Engineer: The binder covers a largely helical surface of a bacterial polymerase nucleotidyl transferase domain-containing protein, where hydrophobic side chains lie among charged ones.

The target is: MNKKRNSIDCIKIKVAPILKNAGVLNASIFGSFARGEQTETSDVDLLVEFPQGKTLFDLVDLKMRLEEVLGTRVDVVTPNALSPKLLPFIQNELIPIL

The starting 90-residue minibinder is: EKKRSFAKRRKKALDYLEELIEVVEKAKEESDDEDEAEELADLLEELQQLYDLVKTGGEDGSEAAGKRYDRIQKRIYRYYPEFRKFLRKR

Modelled complex:
Amino acid sequence: MNKKRNSIDCIKIKVAPILKNAGVLNASIFGSFARGEQTETSDVDLLVEFPQGKTLFDLVDLKMRLEEVLGTRVDVVTPNALSPKLLPFIQNELIPIL
Amino acid sequence: EKKRSFAKRRKKALDYLEELIEVVEKAKEESDDEDEAEELADLLEELQQLYDLVKTGGEDGSEAAGKRYDRIQKRIYRYYPEFRKFLRKR
Repeated sequence: MNKKRNSIDCIKIKVAPILKNAGVLNASIFGSFARGEQTETSDVDLLVEFPQGKTLFDLVDLKMRLEEVLGTRVDVVTPNALSPKLLPFIQNELIPIL
Repeated sequence: EKKRSFAKRRKKALDYLEELIEVVEKAKEESDDEDEAEELADLLEELQQLYDLVKTGGEDGSEAAGKRYDRIQKRIYRYYPEFRKFLRKR
């Protein structure tokens, strides 16, 4: 019955322990949640820096665990995925989690 | 119990890759630029190769899959719908 509400603070509290357990080096929120423009169907967008040696399986595992906890879709983006054209648009909106 | 965990991890990764393929296929269908459509076709081929590697690879194959994914990820987010609005804003 309750609508899920994922405030920035709620996201940080729920997500930070999972990120630490996964060995993540850095993480920030970006996208619509960081801008306060989210809708009921908005993904939570996270910029996540993994240590060397993590695999695609680790990324997908993290994505799914975060989705279970937050109750919405989570898009996990790594720094290597950001082209020079995209970086300026998101860099000013990053909200640190770790 | 642990072997089921690996199989579940592989299935989840395959499902994720199928979603990425669909995103790139849609971007290719919607493209009005022949050079962009050709780049997207190349990207689809690389995604299919990655999918096959994950589908048939064991735990030892994860390093090769990771290197392919790192290269692919940079290109795919350029064409992902949420990021594409920034590239076409002029």

Analyst: The binder's first helix lies against target Phe57, Val60 and Met64, and its second also touches Phe57. The third meets target Leu56 and Ala81, and the tail loop reaches target Leu86. All structures and outcomes here are computed predictions, untested by experiment. Each design is compared with the template, the best design so far.

Engineer: Does the Y16I, E19D, F83M variant hold onto the target as well as the start?

Analyst: No, it is predicted to hold on less well. In the first helix, binder Tyr16 rests on target Val60 and Lys63, and Glu19 pairs with target Arg73. The tail's Phe83 meets target Phe30 and Leu86. Smaller replacements may fall short of these partners, but the variant has no reliable pose to check.

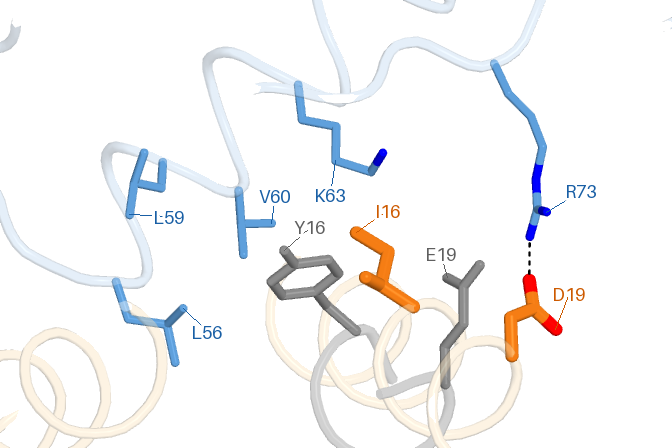
Y16I and E19D near target Val60, Lys63 and Arg73, with old side chains gray, new ones orange and target residues blue. These views use one predicted model apiece and draw its polar contacts as dashes; the text counts only contacts that most of the models share.

Engineer: Does the binder bind better with K12V, A13F, V54I and F86A?

Analyst: No, far worse in the prediction. The template's Lys12 touches target Met64, its Ala13 and Val54 meet target Phe57, and its Phe86 contacts target Leu86 and Phe89. Crowding around Phe57 and losing a tail ring are plausible causes, though the new placement is uncertain.

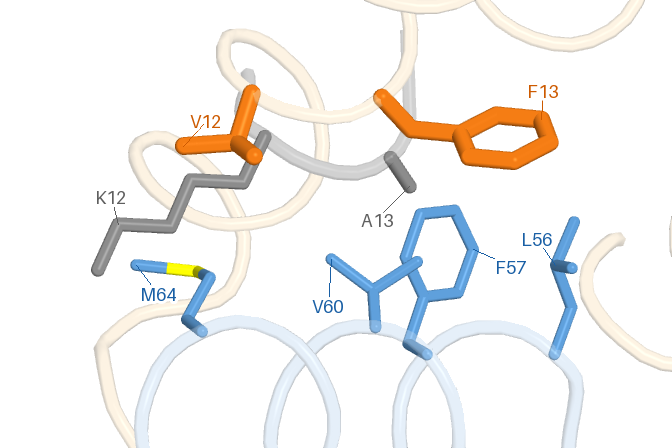
K12V and A13F beside target Phe57, Val60 and Met64.

Engineer: Do A13G, Q73L and L87K reduce affinity?

Analyst: Yes, predicted affinity drops sharply, and no dependable pose emerges. Glycine may loosen the first helix where it meets target Phe57, while lysine puts a charge where leucine lies against target Leu86. Replacing binder Gln73, on target Ala81, cannot be judged separately.

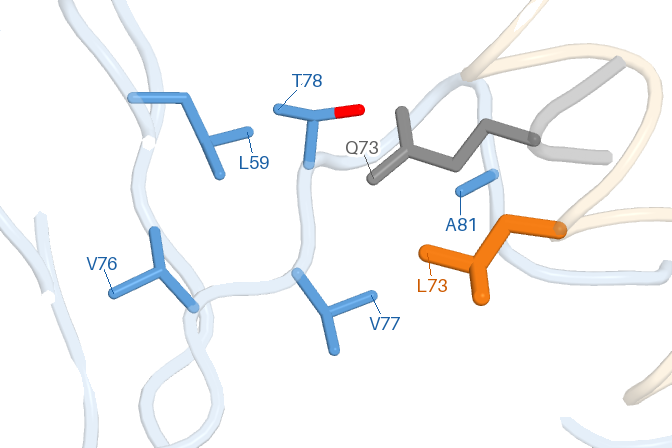
Q73L near target Val77, Thr78 and Ala81.

Engineer: Do A13R, L17N and S62A strengthen or weaken the complex?

Analyst: They greatly weaken the modelled complex, leaving its geometry unclear. Arginine may be too long and charged for binder Ala13's place against target Phe57. The template's Leu17 only grazes target Leu56, and its Ser62 sits on target Thr55.

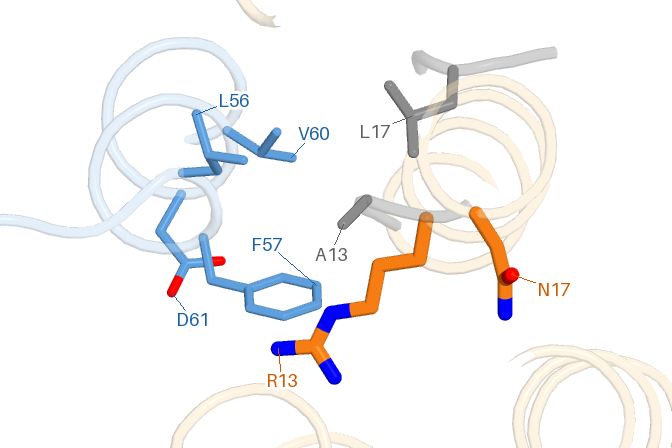
A13R and L17N beside target Leu56, Phe57 and Val60.

Engineer: Is the Y16F, L17K, F86M version a better binder than the template?

Analyst: No, it is predicted to be much poorer. It removes binder Tyr16's hydroxyl, adds charge near target Leu56 and replaces the ring touching target Leu86 and Phe89. Without a trustworthy pose, the contacts cannot say which matters.

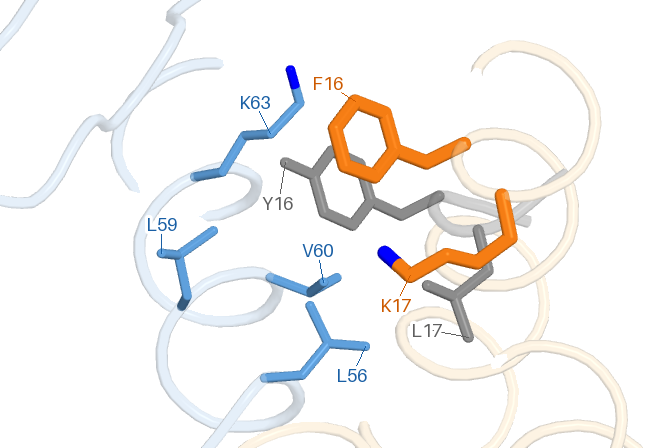
Y16F and L17K near target Leu56, Val60 and Lys63.

Engineer: With A13K and Y16P, does the binder hold on as well as before?

Analyst: No, its computed hold is far weaker, and its placement unresolved. Proline lacks the backbone hydrogen a helix needs, so it probably distorts the stretch facing target Val60. Lysine also brings charge next to target Phe57.

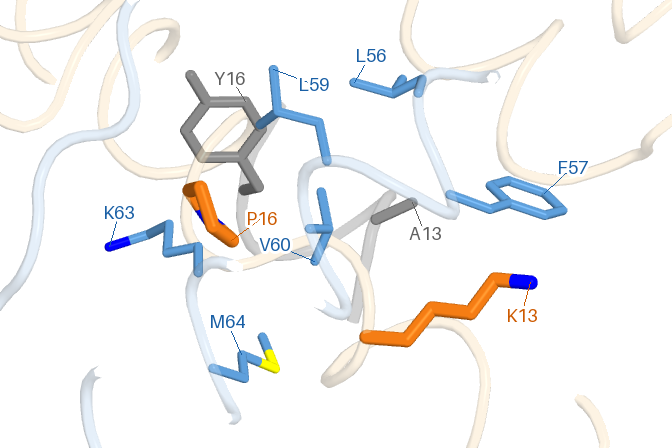
Y16P and A13K, overlaid on the template's pose, near target Phe57, Val60 and Lys63.

Engineer: Is binding better with F6N and Y69F?

Analyst: No, predicted binding is about the same. In the third helix, binder Phe69 keeps target Leu56 and adds Leu59, while the first helix's Asn6 nearly loses target Phe57. The binder shifts, bringing its Arg10 onto Phe57 but taking its Phe83 off target Phe30 and Leu86. Gains and losses may cancel, and the start remains the template.

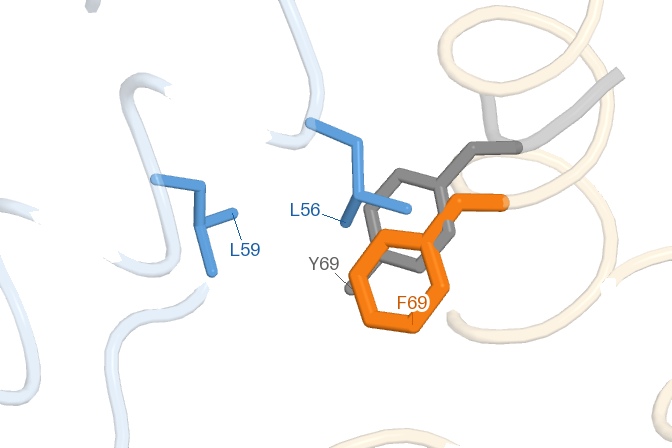
Y69F beside target Leu56 and Leu59.

Engineer: Do V54W, S62I, E82V and L87V lower affinity?

Analyst: Yes, modelled affinity falls steeply, with no clear pose. Replacing binder Glu82 should ease repulsion from target Asp45. Extra bulk against target Phe57 and Thr55, or shorter reach toward Leu86, may outweigh that relief.

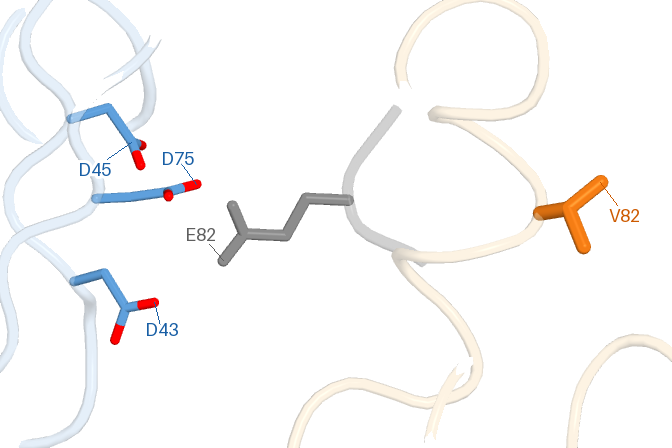
E82V, overlaid on the template's pose, near target Asp43, Asp45 and Asp75.

Engineer: Is the complex stronger or weaker with R10K, Q73E, Y77S and F83Y?

Analyst: Weaker, the prediction says. The template's Tyr77, in the third helix, hydrogen-bonds to target Asp75 and leans on Val77, which serine may not reach. Binder contacts from Gln73 and Phe83 are also at stake, while Arg10 hardly meets the target. The new contacts are unknown.

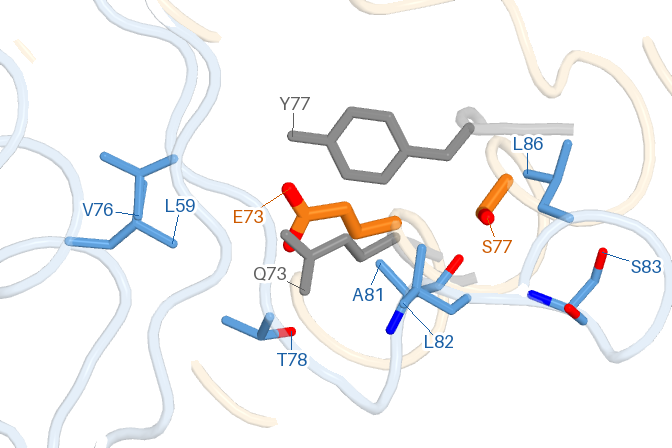
Y77S and Q73E, overlaid on the template's pose, near target Thr78, Ala81 and Leu82.

Engineer: Does the pair R10A and Q73E make a better binder?

Analyst: No, a poorer one is predicted, without a settled pose. Binder Arg10 only brushes target Phe57, so a charge beside target Ala81 is a reasonable suspect. Both designs containing Q73E do worse, but neither isolates it.

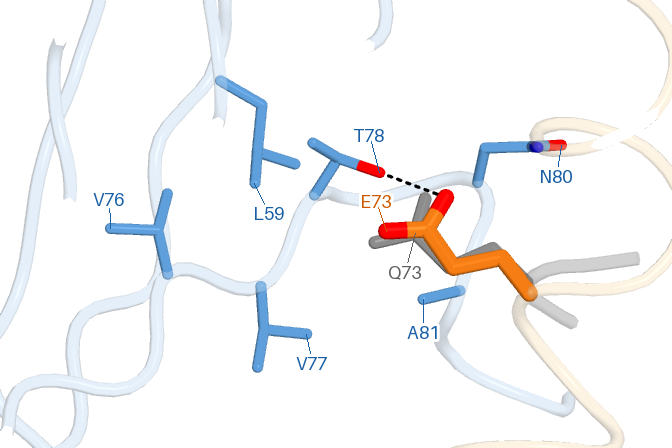
Q73E near target Thr78, Asn80 and Ala81.

Engineer: Does the Y16R, L17Y variant keep its hold?

Analyst: No, it is expected to hold far less well. Arginine replaces the ring on target Val60 and could repel target Lys63, while tyrosine adds bulk near Leu56. No firm structure confirms either explanation.

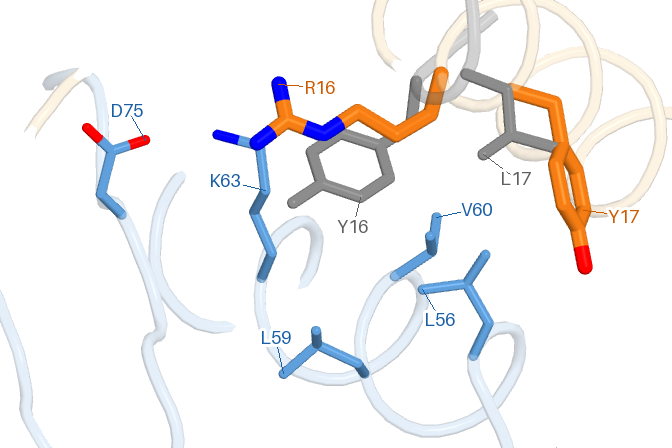
Y16R and L17Y beside target Leu56, Val60 and Lys63.

Engineer: Do R9Y, Y16D, S62L and L87D improve binding?

Analyst: No, computed binding is far worse, and the pose is doubtful. Tyrosine cannot reproduce binder Arg9's salt bridges from the first helix to target Asp58 and Asp61. The new aspartates also seem ill suited to the target's nonpolar Val60 and Leu86.

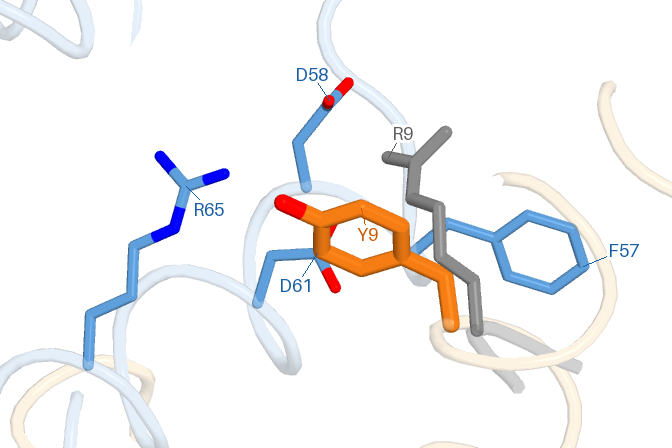
R9Y, overlaid on the template's pose, near target Phe57, Asp58 and Asp61.

Engineer: Do Y77T and L87F reduce affinity?

Analyst: No, predicted affinity rises, and this becomes the template. Binder Thr77 gives up tyrosine's hydrogen bond to target Asp75 and only skims the surface, while Phe87 keeps the tail on target Leu86. Binder Glu82 gains target Gly31, and Glu19 loses its salt bridge. These contacts do not readily explain the gain, though a smaller residue at binder position 77 may let the helix settle.

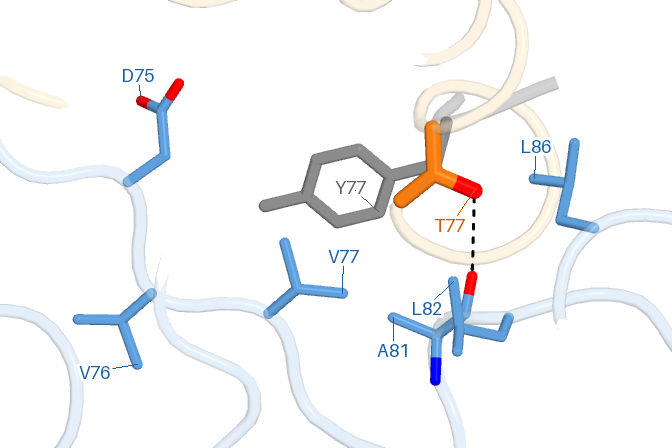
Y77T near target Asp75, Val77, Ala81 and Leu86.

Engineer: On that template, do A65V, Q73M and F83Y strengthen or weaken the complex?

Analyst: They strengthen it in the model, and all three carry forward. In the third helix, Val65 reaches target Leu56, where alanine has no steady contact, plausibly burying more hydrophobic surface. Binder Met73 stays on target Ala81, and Tyr83 keeps target Phe30 and Leu86 but not Ile90. Binder Glu19 regains its salt bridge, and Asp70 meets target Asn80.

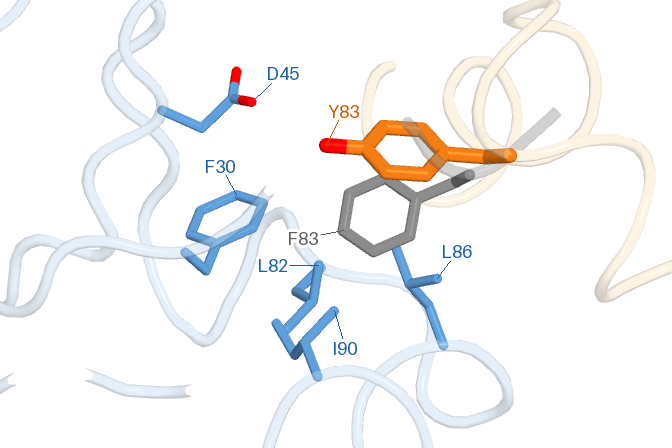
F83Y near target Phe30, Leu86 and Ile90.

Engineer: Is the Y16D, D70Q version better than this template?

Analyst: No, it is a far poorer binder by prediction. Binder Asp16 forms a salt bridge with target Lys63 but loses the ring's packing on Leu56 and Val60, and Gln70 leaves target Asn80. The binder moves, gaining contacts near its N-terminus but breaking both salt bridges of its Arg9. The new pairings apparently cannot compensate.

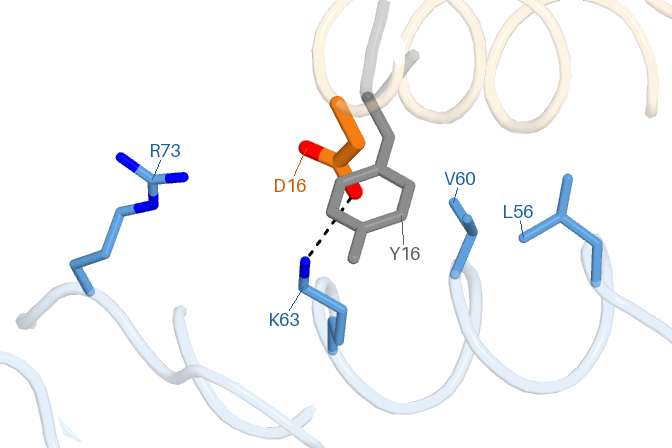
Y16D beside target Leu56, Val60 and Lys63.

Engineer: Does the binder hold on as well with K12M, E19W and V54M?

Analyst: No, its predicted hold is much weaker. Binder Met12 adds target Val60, and Met54 adds target Leu56. However, Trp19 merely rests on target Arg73 instead of pairing charges, binder Arg9 loses its bridge to target Asp61, and Tyr16 leaves target Leu56. Added packing may be displacing more useful contacts.

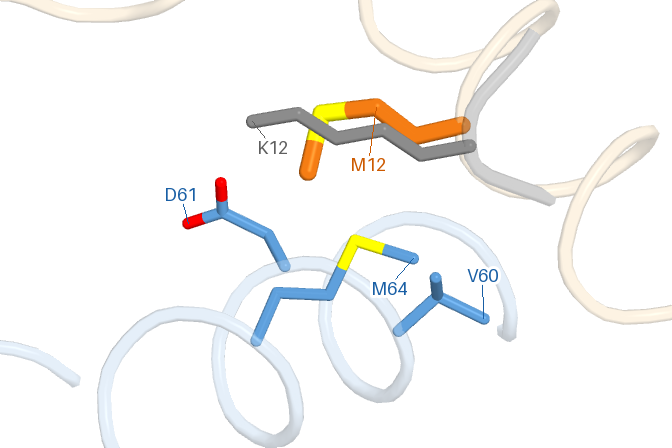
K12M near target Val60, Asp61 and Met64.

Engineer: Does it bind better with D70W and T77Y?

Analyst: No, modelled binding is far worse. Binder Trp70 trades target Asn80 for Phe50 and Thr78, and the restored Tyr77 hydrogen-bonds to target Thr78. Yet the binder shifts, and its Met73 loses target Ala81. Two large rings may force the third helix into a less favorable position.

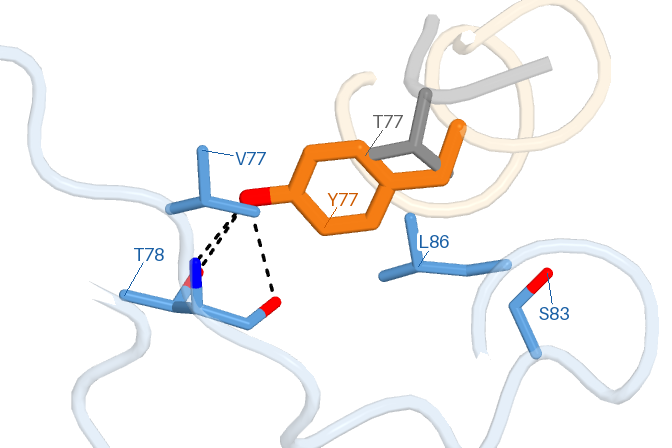
T77Y near target Val77, Thr78 and Leu86, with the template overlaid on the new pose.

Engineer: Do A13V, E38A, G66S and K74R cost affinity?

Analyst: No, predicted affinity increases, and all four are kept. Binder Val13 extends alanine's contact with target Phe57 to Leu56 and Val60. In the third helix, Ser66 newly touches target Thr55 and hydrogen-bonds to the backbone of Leu56. Binder Arg74 trades target Pro84 for Ala81 and a hydrogen bond to the backbone of Asn80. The pose shifts, and binder Tyr16 leaves target Leu56. Position 38, in the second helix, has no steady contact either way. Closer packing and the backbone bonds may share the credit.

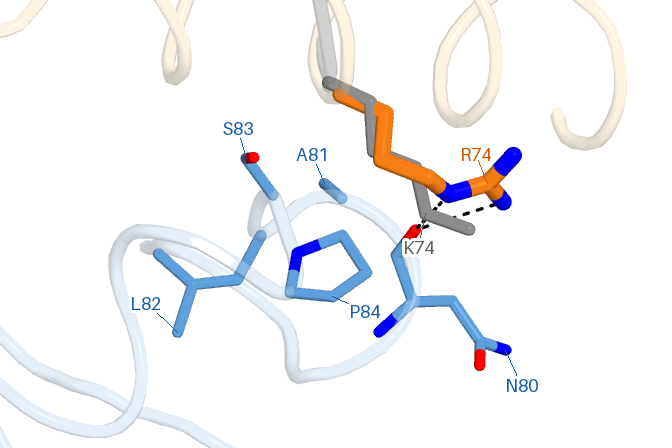
K74R near target Asn80, Ala81 and Pro84.

Engineer: Which design is best overall?

Analyst: That one, predicted to bind far better than the start. It carries A13V, E38A, A65V, G66S, Q73M, K74R, Y77T, F83Y and L87F.

Its sequence is: EKKRSFAKRRKKVLDYLEELIEVVEKAKEESDDEDEAAELADLLEELQQLYDLVKTGGEDGSEAVSKRYDRIMRRITRYYPEYRKFFRKR

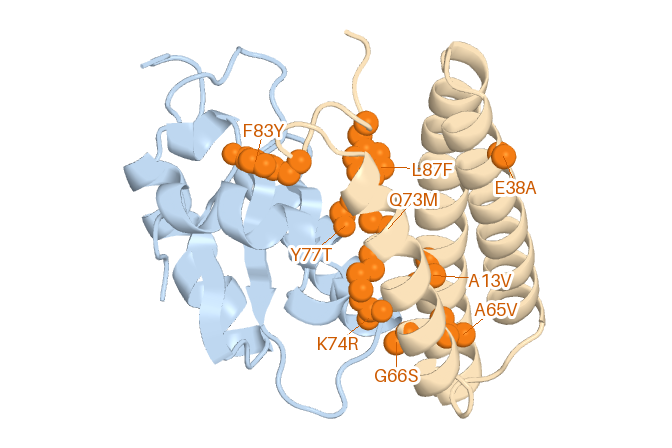
The final complex, with the target pale blue, the binder pale orange and side chains differing from the start as orange spheres.

Engineer: What does this target want from a binder?

Analyst: The predictions favor close hydrophobic cover of target Leu56, Phe57 and Val60, from compact valines at binder positions 13, 54 and 65 and aromatic rings at 6, 16 and 69. Around that core they favor polar partners: binder Arg9 for target Asp58 and Asp61, and binder Ser66, Arg74 and Thr77 for the target backbone at Leu56, Asn80 and Ser83. Binder Ser62, Asp70 and Met73 add packing on target Thr55, Asn80 and Ala81.

They disfavor designs that replace binder Tyr16, put glycine, a ring or a charge at 13, enlarge 54 or 62, charge 73 or 87, or place large rings at both 70 and 77. Since the changes come in groups, each preference is an inference. Overall, the predictions favor side chains that fill small gaps while preserving the hydrophobic core and binder Arg9's salt bridges.